Biochemist: The target is an iron-only hydrogenase system regulator from Clostridia, or possibly one domain of it.

Its sequence: MEHLTIMGLRLDHRKDIAPKVQEVLTRYGDRILCRMGLPDPAKEDGIITLYMNTSVQETEEFSRELTAIDGVSVSHMRI

The starting minibinder, 75 residues long: MIRELKITREQVNEAADLAESVFFGDPHGDSLYYGTGYNENGELVVVLASLEENPSEEAIAVIEEAVEEIEELLQ

A model of the two together, with the target as the first chain:
Amino acid sequence: MEHLTIMGLRLDHRKDIAPKVQEVLTRYGDRILCRMGLPDPAKEDGIITLYMNTSVQETEEFSRELTAIDGVSVSHMRI
Amino acid sequence: MIRELKITREQVNEAADLAESVFFGDPHGDSLYYGTGYNENGELVVVLASLEENPSEEAIAVIEEAVEEIEELLQ
């Protein structure tokens, strides 16, 4: 039985951030099964939700790369 | 209003990137959302939609721009 990683990203003041985030997502693109992008009420923020097929280690590495980008918050869970 | 385009698994991230970039790049995109996933027929799709029941002409144009960019990906 495969495990799914669910990951939520919040991007603050994203004009400069979003291209950097998308570069990271591209490198993990073969692991991303589904993705949803929603506006935040503040417009300047965005929410990205990911469903990924990643190992525990890949998830930790991915999360570290994302949080290294200033203005990105990440939470994830395995199911 | 909802637009749905059939995509392959290899196209999931790029279709999402195109939708994200178009929606975030336009102030009329702040009432729009996108998602990839399987529809009720089991087909993998990207959905482009408005959170509002009656989206403005400008918001509809943003959805159509994203559709065009994703359709180019599908060629």

What does the site look like?

Structural biologist: It is a strand edge running through target Arg35, Met36 and Gly37, beside a helical surface bearing target Arg14, Gln22 and Thr26. The binder pairs its second strand with that edge and lays its first helix alongside. Every structure and change in binding here is computed, not measured.

Biochemist: How does the first round, D17L+E20R+F24L, compare with the start?

Structural biologist: It is predicted to be very harmful. In the binder's first helix, Asp17 forms a salt bridge with target Arg35, Glu20 meets target Gln22, and Phe24 meets target Arg14. The variant has no reliable placement, but removing two acids and adding a positive charge near arginines plausibly hurts.

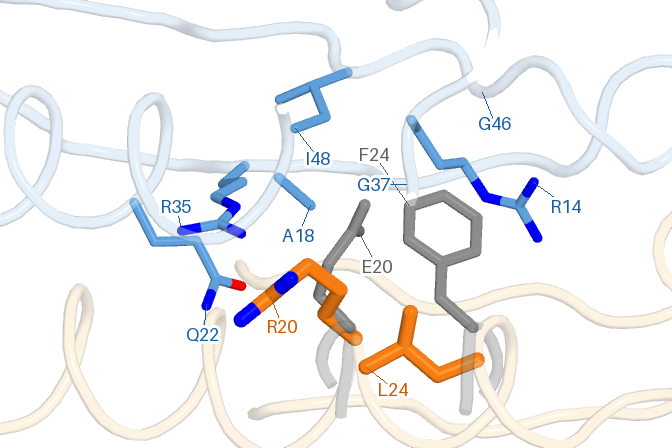
E20R and F24L near target Arg14, Gln22 and Arg35, with old side chains gray, new ones orange and target residues blue. These views use one predicted model apiece and draw its polar contacts as dashes; the description keeps to bonds found in a majority of the models.

Biochemist: What about A16V+Y34F?

Structural biologist: It scores far below the start, which remains the incumbent. Binder Ala16, in the first helix, rests against target Arg35, which also hydrogen-bonds to binder Tyr34 on the pairing strand. With the new geometry uncertain, either valine's bulk or the missing hydroxyl could be responsible.

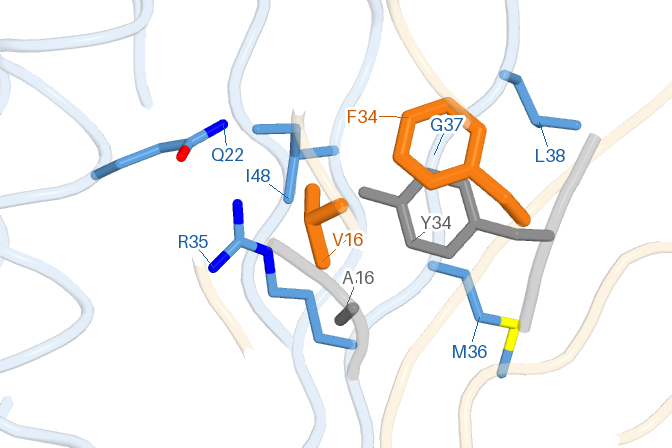
A16V and Y34F near target Arg35, Met36 and Gly37.

Biochemist: And F24P+D30S?

Structural biologist: The pair is computed to be unfavorable, with no dependable pose. Proline removes the ring lying against target Arg14 and may distort the helix. Binder Asp30, in a loop, only grazes target Pro39, though its replacement could also contribute.

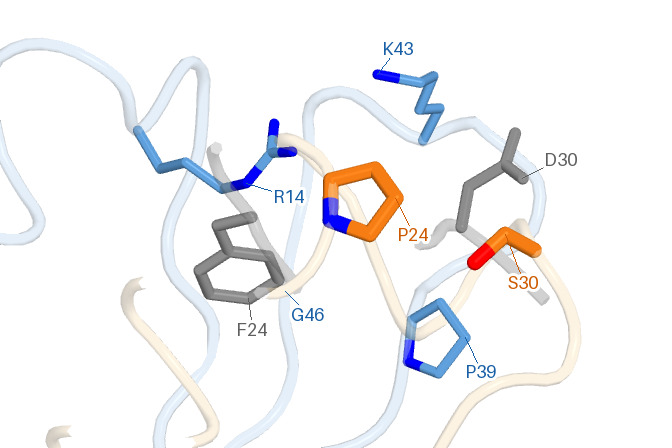
F24P and D30S near target Arg14 and Pro39.

Biochemist: What does N13Y+E20D do in the first helix?

Structural biologist: The modelled interaction gets much weaker. Binder Asn13 hydrogen-bonds to target Arg35, and binder Glu20 reaches target Gln22. Tyrosine may be too large or aspartate too short, but their contacts cannot be trusted.

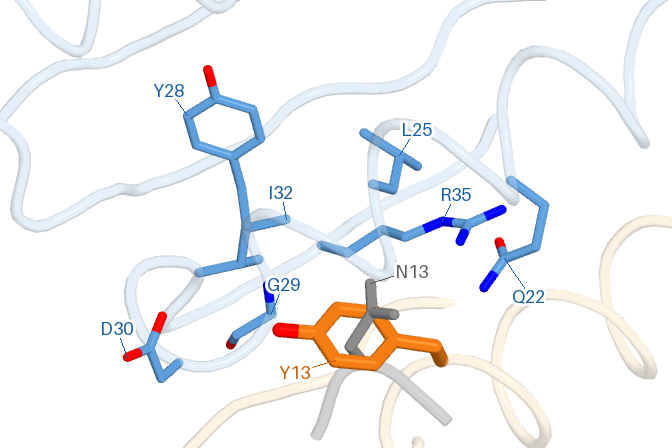
N13Y near target Leu25, Gly29 and Arg35.

Biochemist: And V12W, in the same helix?

Structural biologist: It is predicted to be harmless, scoring about level, so the incumbent stays. Valine has no consistent contact, whereas tryptophan lies against target Gly29, Ile32 and Arg35. Extra contact need not raise predicted affinity.

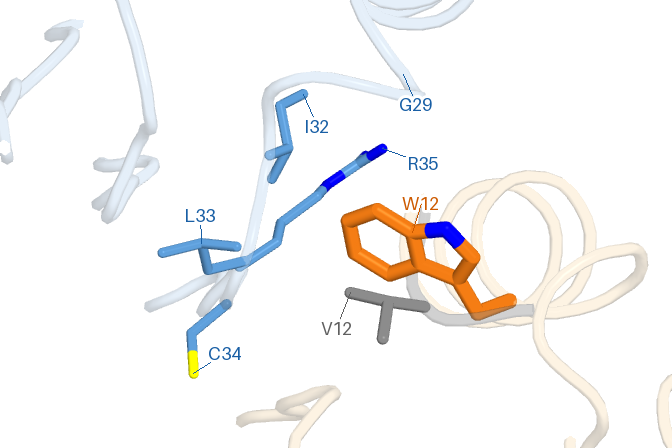
V12W near target Gly29, Ile32 and Arg35.

Biochemist: What happens with G35V, on the pairing strand?

Structural biologist: Predicted affinity increases greatly, and this becomes the incumbent. Glycine hardly reaches target Arg35 and Met36, while valine sits against Met36. Its branched side chain suits a strand, so it may steady the pairing as well as add hydrophobic contact. Binder Asp17 and Glu20 gain hydrogen bonds to target Gln22, and binder Phe24 gains a backbone one to target Arg14, although binder Leu51 leaves target Pro39.

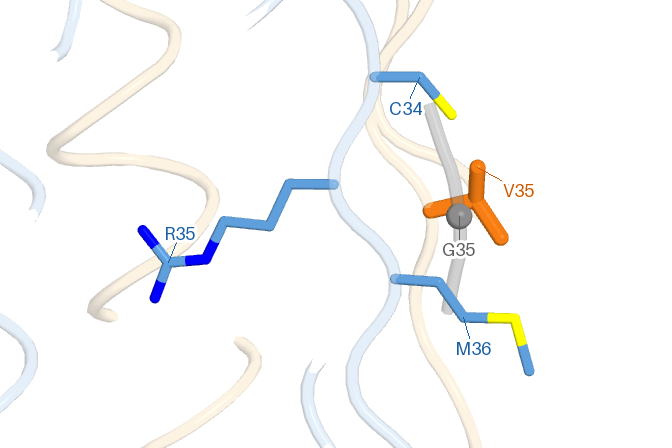
G35V near target Cys34, Arg35 and Met36.

Biochemist: With Val35 carried forward, how does D17S+T36I fare?

Structural biologist: It scores far below the incumbent and cannot be placed reliably. Both original residues hold target Arg35, Asp17 by charge and the strand's Thr36 by hydrogen bonds to its backbone. Losing the acid, the threonine hydroxyl or both may loosen that hold.

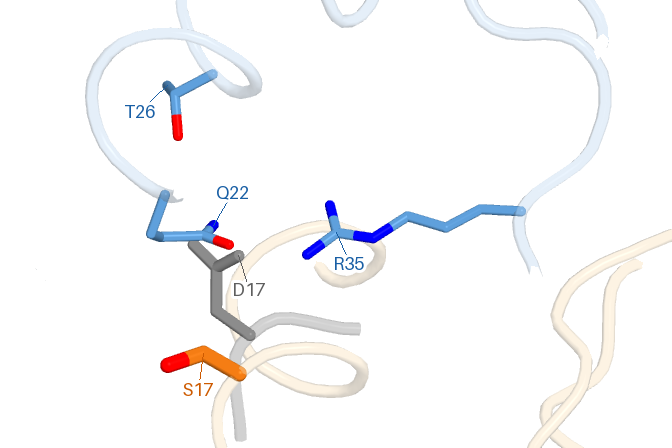
D17S near target Gln22, Thr26 and Arg35.

Biochemist: And D17H+L32M?

Structural biologist: Predicted affinity is essentially unchanged, and neither is kept. Histidine still meets target Gln22 and trades the salt bridge for hydrogen bonds to target Thr26 and Arg35, suggesting that polar bonding can substitute for charge here. On the strand, binder Met32 only skims target Leu38 and Pro39, much as leucine does.

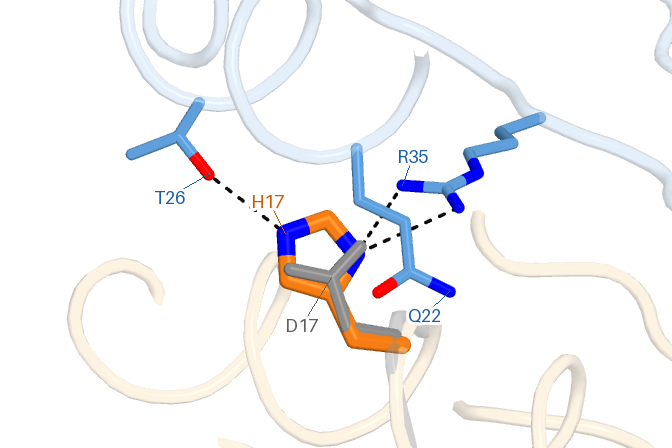
D17H near target Gln22, Thr26 and Arg35.

Biochemist: What comes of E20Q+Y33T+T36W?

Structural biologist: This round is computed to be strongly unfavorable. In the incumbent, Glu20 forms a salt bridge with target Arg35, Tyr33 leans on target Leu38, and Thr36 bonds to the target backbone. Charge, ring and hydroxyl go together, and the uncertain pose cannot separate their effects.

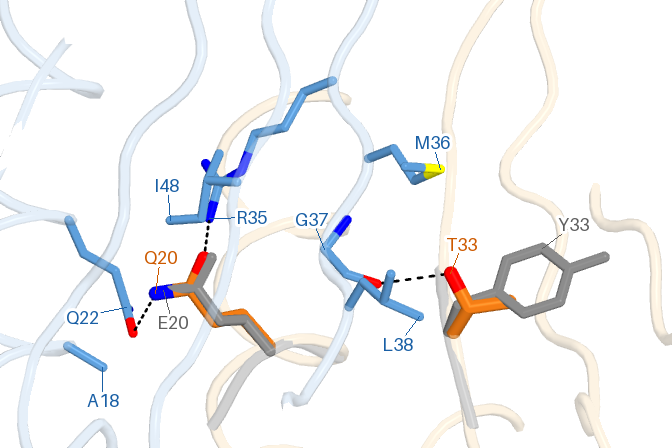
E20Q and Y33T near target Gln22, Arg35 and Leu38.

Biochemist: How about A16D+F24W, both in the first helix?

Structural biologist: The modelled interaction gets weaker. Aspartate rests against target Arg35 as alanine does, without forming a salt bridge. Tryptophan keeps most of phenylalanine's neighbors and adds target Ala18, but gives up target Pro39 and the backbone hydrogen bond to target Arg14. Binder Asp17 also loses its bond to target Gln22, and binder Glu20 leaves target Ile48. The larger ring or the added acid may be nudging the helix out of place.

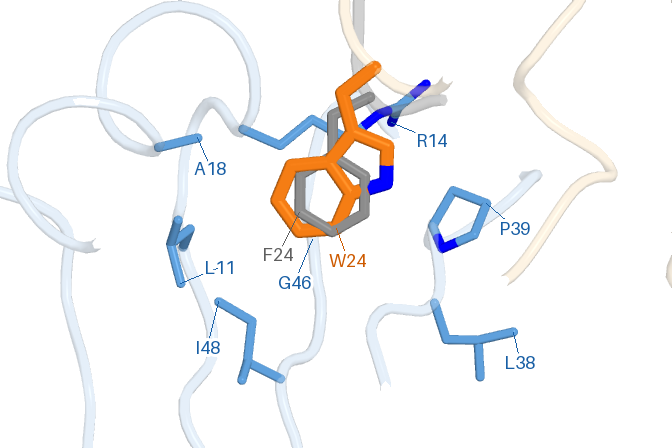
F24W near target Arg14, Ala18, Leu38 and Ile48.

Biochemist: And E20V alone?

Structural biologist: Predicted affinity decreases sharply, leaving no trustworthy arrangement. Binder Glu20 bonds to target Gln22 and Arg35 while touching target Ile48. Valine is short and nonpolar, so the loss probably reflects that missing polar link between the target's helix and strand.

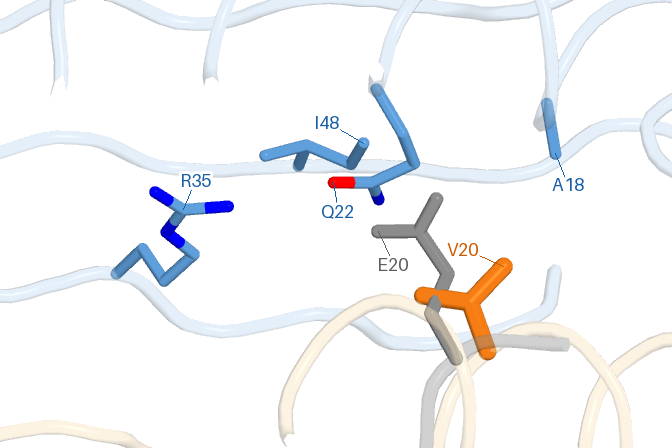
E20V near target Ala18, Gln22, Arg35 and Ile48.

Biochemist: Where does S21K+Y33L+Y34K land?

Structural biologist: It scores far below the incumbent. Binder Ser21, in the first helix, hydrogen-bonds to target Gln22, while the two strand tyrosines cover the target's edge from Arg35 to Leu38. The new contacts are uncertain, but losing both rings and bringing two lysines toward a site with two arginines could each be costly.

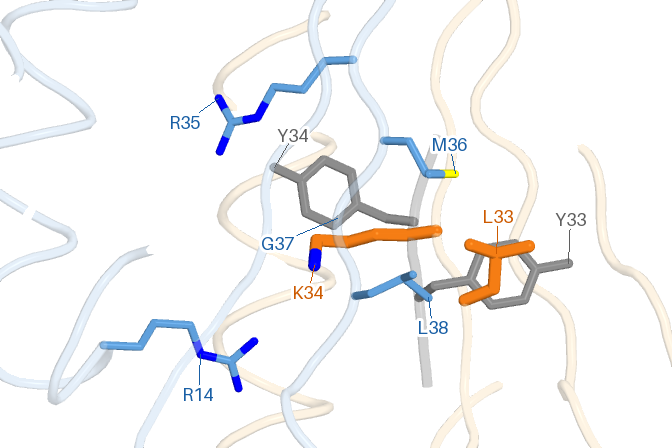
Y33L and Y34K near target Arg35, Met36, Gly37 and Leu38.

Biochemist: What is the effect of S21N+G25Y?

Structural biologist: It is predicted to be very harmful, and the binder finds no convincing position. Asparagine may not reproduce serine's bond to target Gln22. Binder Gly25, late in the first helix, just brushes target Lys15, and a bulky tyrosine might crowd that spot or disturb the turn into the loop.

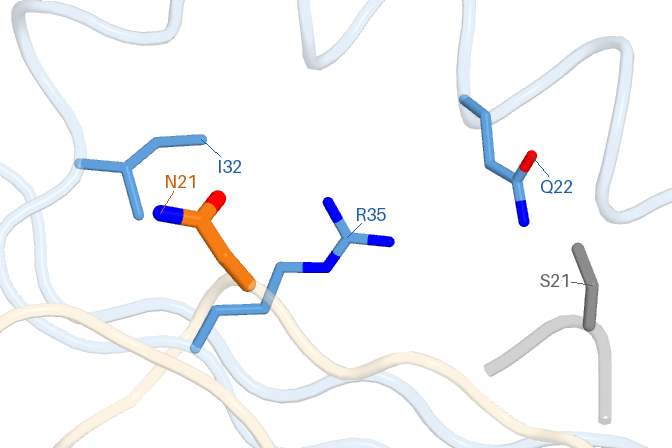
S21N, overlaid on the incumbent's pose, near target Gln22, Ile32 and Arg35.

Biochemist: And A16E+D30M+L51F?

Structural biologist: Together they are computed to be strongly unfavorable. Binder Glu16 adds a salt bridge to target Arg35, and Phe51, in a binder loop, settles against target Leu38 and Pro39, where leucine makes little contact. However, methionine removes the salt bridge that Asp30 makes with target Arg14 in the incumbent. Binder Glu20 picks up that arginine and loses its hydrogen bond to target Gln22, so the rearranged polar network may cost more than the new contacts return.

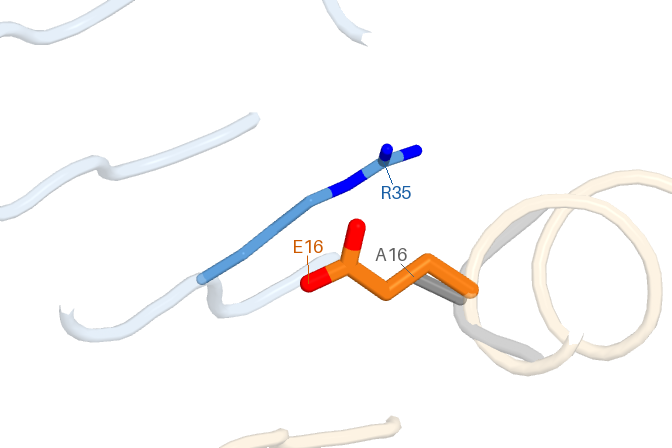
A16E beside target Arg35.

Biochemist: What does N13L do by itself?

Structural biologist: The modelled interaction gets much weaker. Asparagine now only skirts target Thr26, Gly29 and Arg35, and leucine rests on Gly29 alone. Hydrogen bonds disappear between binder Arg9 and the backbone of target Ile32, and between binder Asp17 and target Gln22. The position may need a modestly sized polar group near the arginine, though such light contacts only partly explain so large a drop.

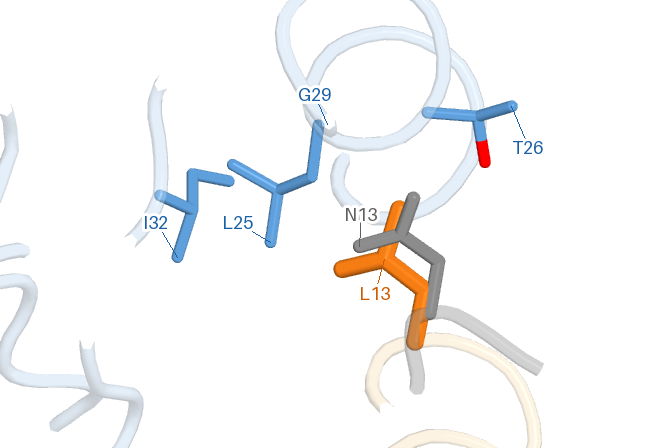
N13L near target Leu25, Thr26, Gly29 and Ile32.

Biochemist: How does G25N+S31G compare?

Structural biologist: It scores far above the incumbent and takes its place. The direct contacts do not explain this, since Asn25 only brushes target Lys15, as glycine does, and neither residue at binder loop position 31 holds the target. Nearby, binder Phe23 gains target Pro39, and binder Phe24 exchanges target Gly37 for Ala18, while the same two hydrogen bonds lost with N13L go here too. Asparagine and glycine both tolerate unusual backbone angles, so the pair may ease the connection from helix to strand.

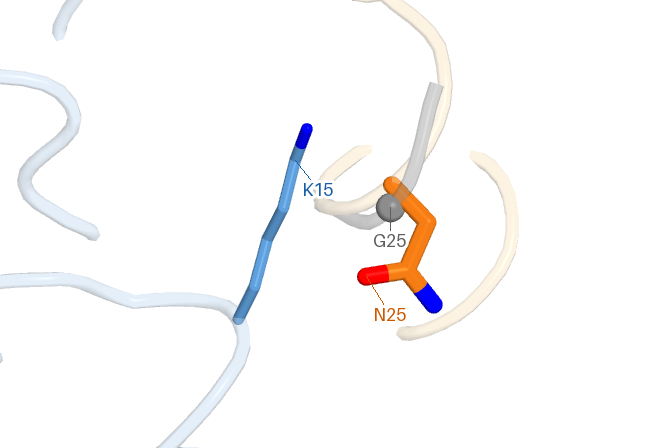
G25N beside target Lys15.

Biochemist: With Asn25 and Gly31 joining Val35, what about D30Y+L51V?

Structural biologist: Predicted affinity decreases greatly. Binder Asp30 forms a salt bridge with target Arg14 and lies against target Pro41, whereas tyrosine merely grazes target Pro39 and Asp40. Valine drops leucine's faint contact with target Leu38, and binder Phe23 leaves target Pro39. Losing the aspartate's contacts is a plausible cause, but it is not isolated.

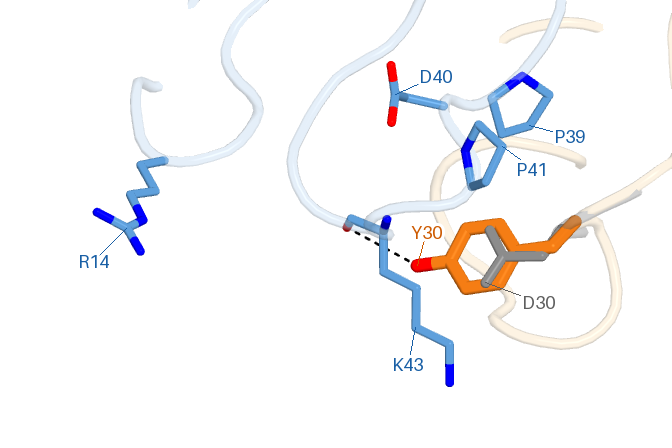
D30Y near target Arg14, Pro39, Asp40 and Pro41.

Biochemist: And S21R+D30K+Y33R?

Structural biologist: This set is predicted to be very harmful, with no credible placement. In the incumbent, Ser21 bonds to target Gln22, Asp30 pairs with target Arg14, and Tyr33 now lies on target Met36. All three become positively charged, which probably adds repulsion from the target's arginines to the loss of those contacts.

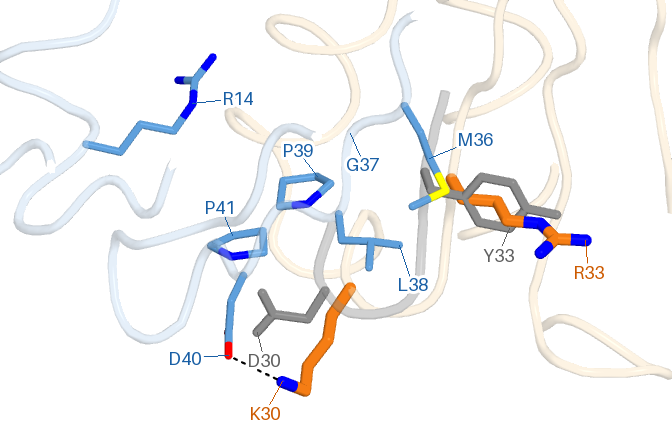
D30K and Y33R near target Arg14, Met36 and Pro41.

Biochemist: What comes of N13Q+G29A+I70V?

Structural biologist: It is predicted to be helpful and becomes the incumbent. Glutamine, one carbon longer than asparagine, turns glancing contacts into packing against target Thr26 and Gly29 and a hydrogen bond to target Arg35. Binder Ala29, in the loop, only skims target Pro39, as glycine does, and position 70 in the binder's second helix has no consistent contact either way. Glutamine is therefore the likeliest contributor, though the other replacements could act through the fold. The gain comes despite binder Ser21 losing its bond to target Gln22, Phe23 its contact with target Pro39, and Asp30 its salt bridge.

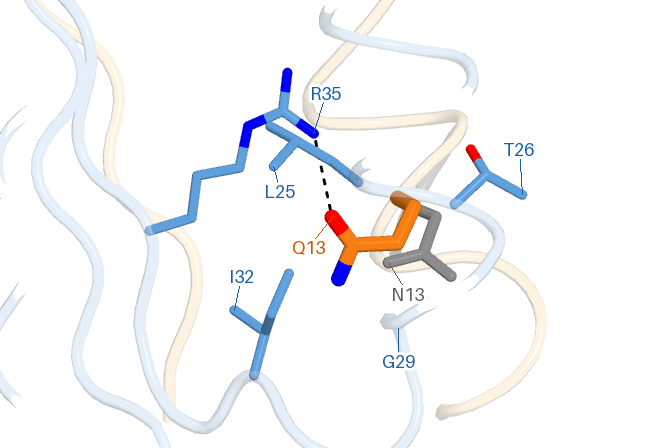
N13Q near target Thr26, Gly29 and Arg35.

Biochemist: Which design is best overall?

Structural biologist: The one carrying N13Q+G25N+G29A+S31G+G35V+I70V. It scores far above the start, and its interface is predicted with confidence.

Its sequence: MIRELKITREQVQEAADLAESVFFNDPHADGLYYVTGYNENGELVVVLASLEENPSEEAIAVIEEAVEEVEELLQ

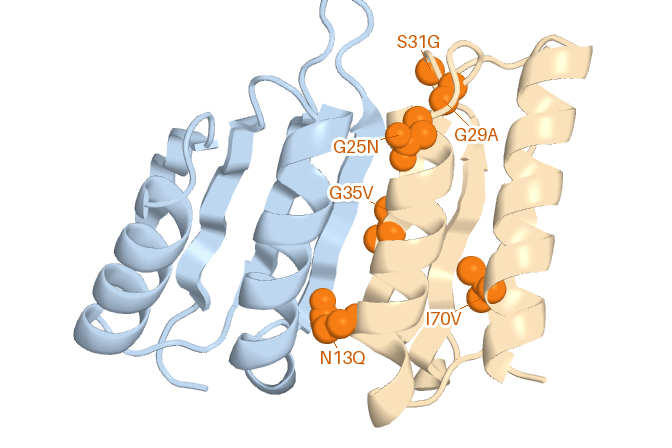
The whole final complex, with the target pale blue, the binder pale orange and side chains that differ from the start as orange spheres.

Biochemist: So what does this target want from a binder?

Structural biologist: The predictions favor a strand paired with the target's edge, with binder Tyr34 and Thr36 bonding to target Gly37 and Arg35, and binder Tyr33 and Val35 covering target Met36. A branched hydrophobic residue in place of glycine at binder position 35 is the clearest single gain.

Along the binder's helix, they favor polar side chains around target Arg35: glutamine at 13, aspartate or perhaps histidine at 17, and glutamate at 20, with a small alanine at 16. Binder Phe24 fits among target Arg14, Ala18 and Leu38. Beyond it, the binder does best with Asn25 and Gly31 together and Asp30 retained.

They disfavor nonpolar replacements at binder positions 13 and 20. From the combined rounds, where blame is shared, they also argue against added positive charge, proline in the helix, and giving up the strand's tyrosines or threonine.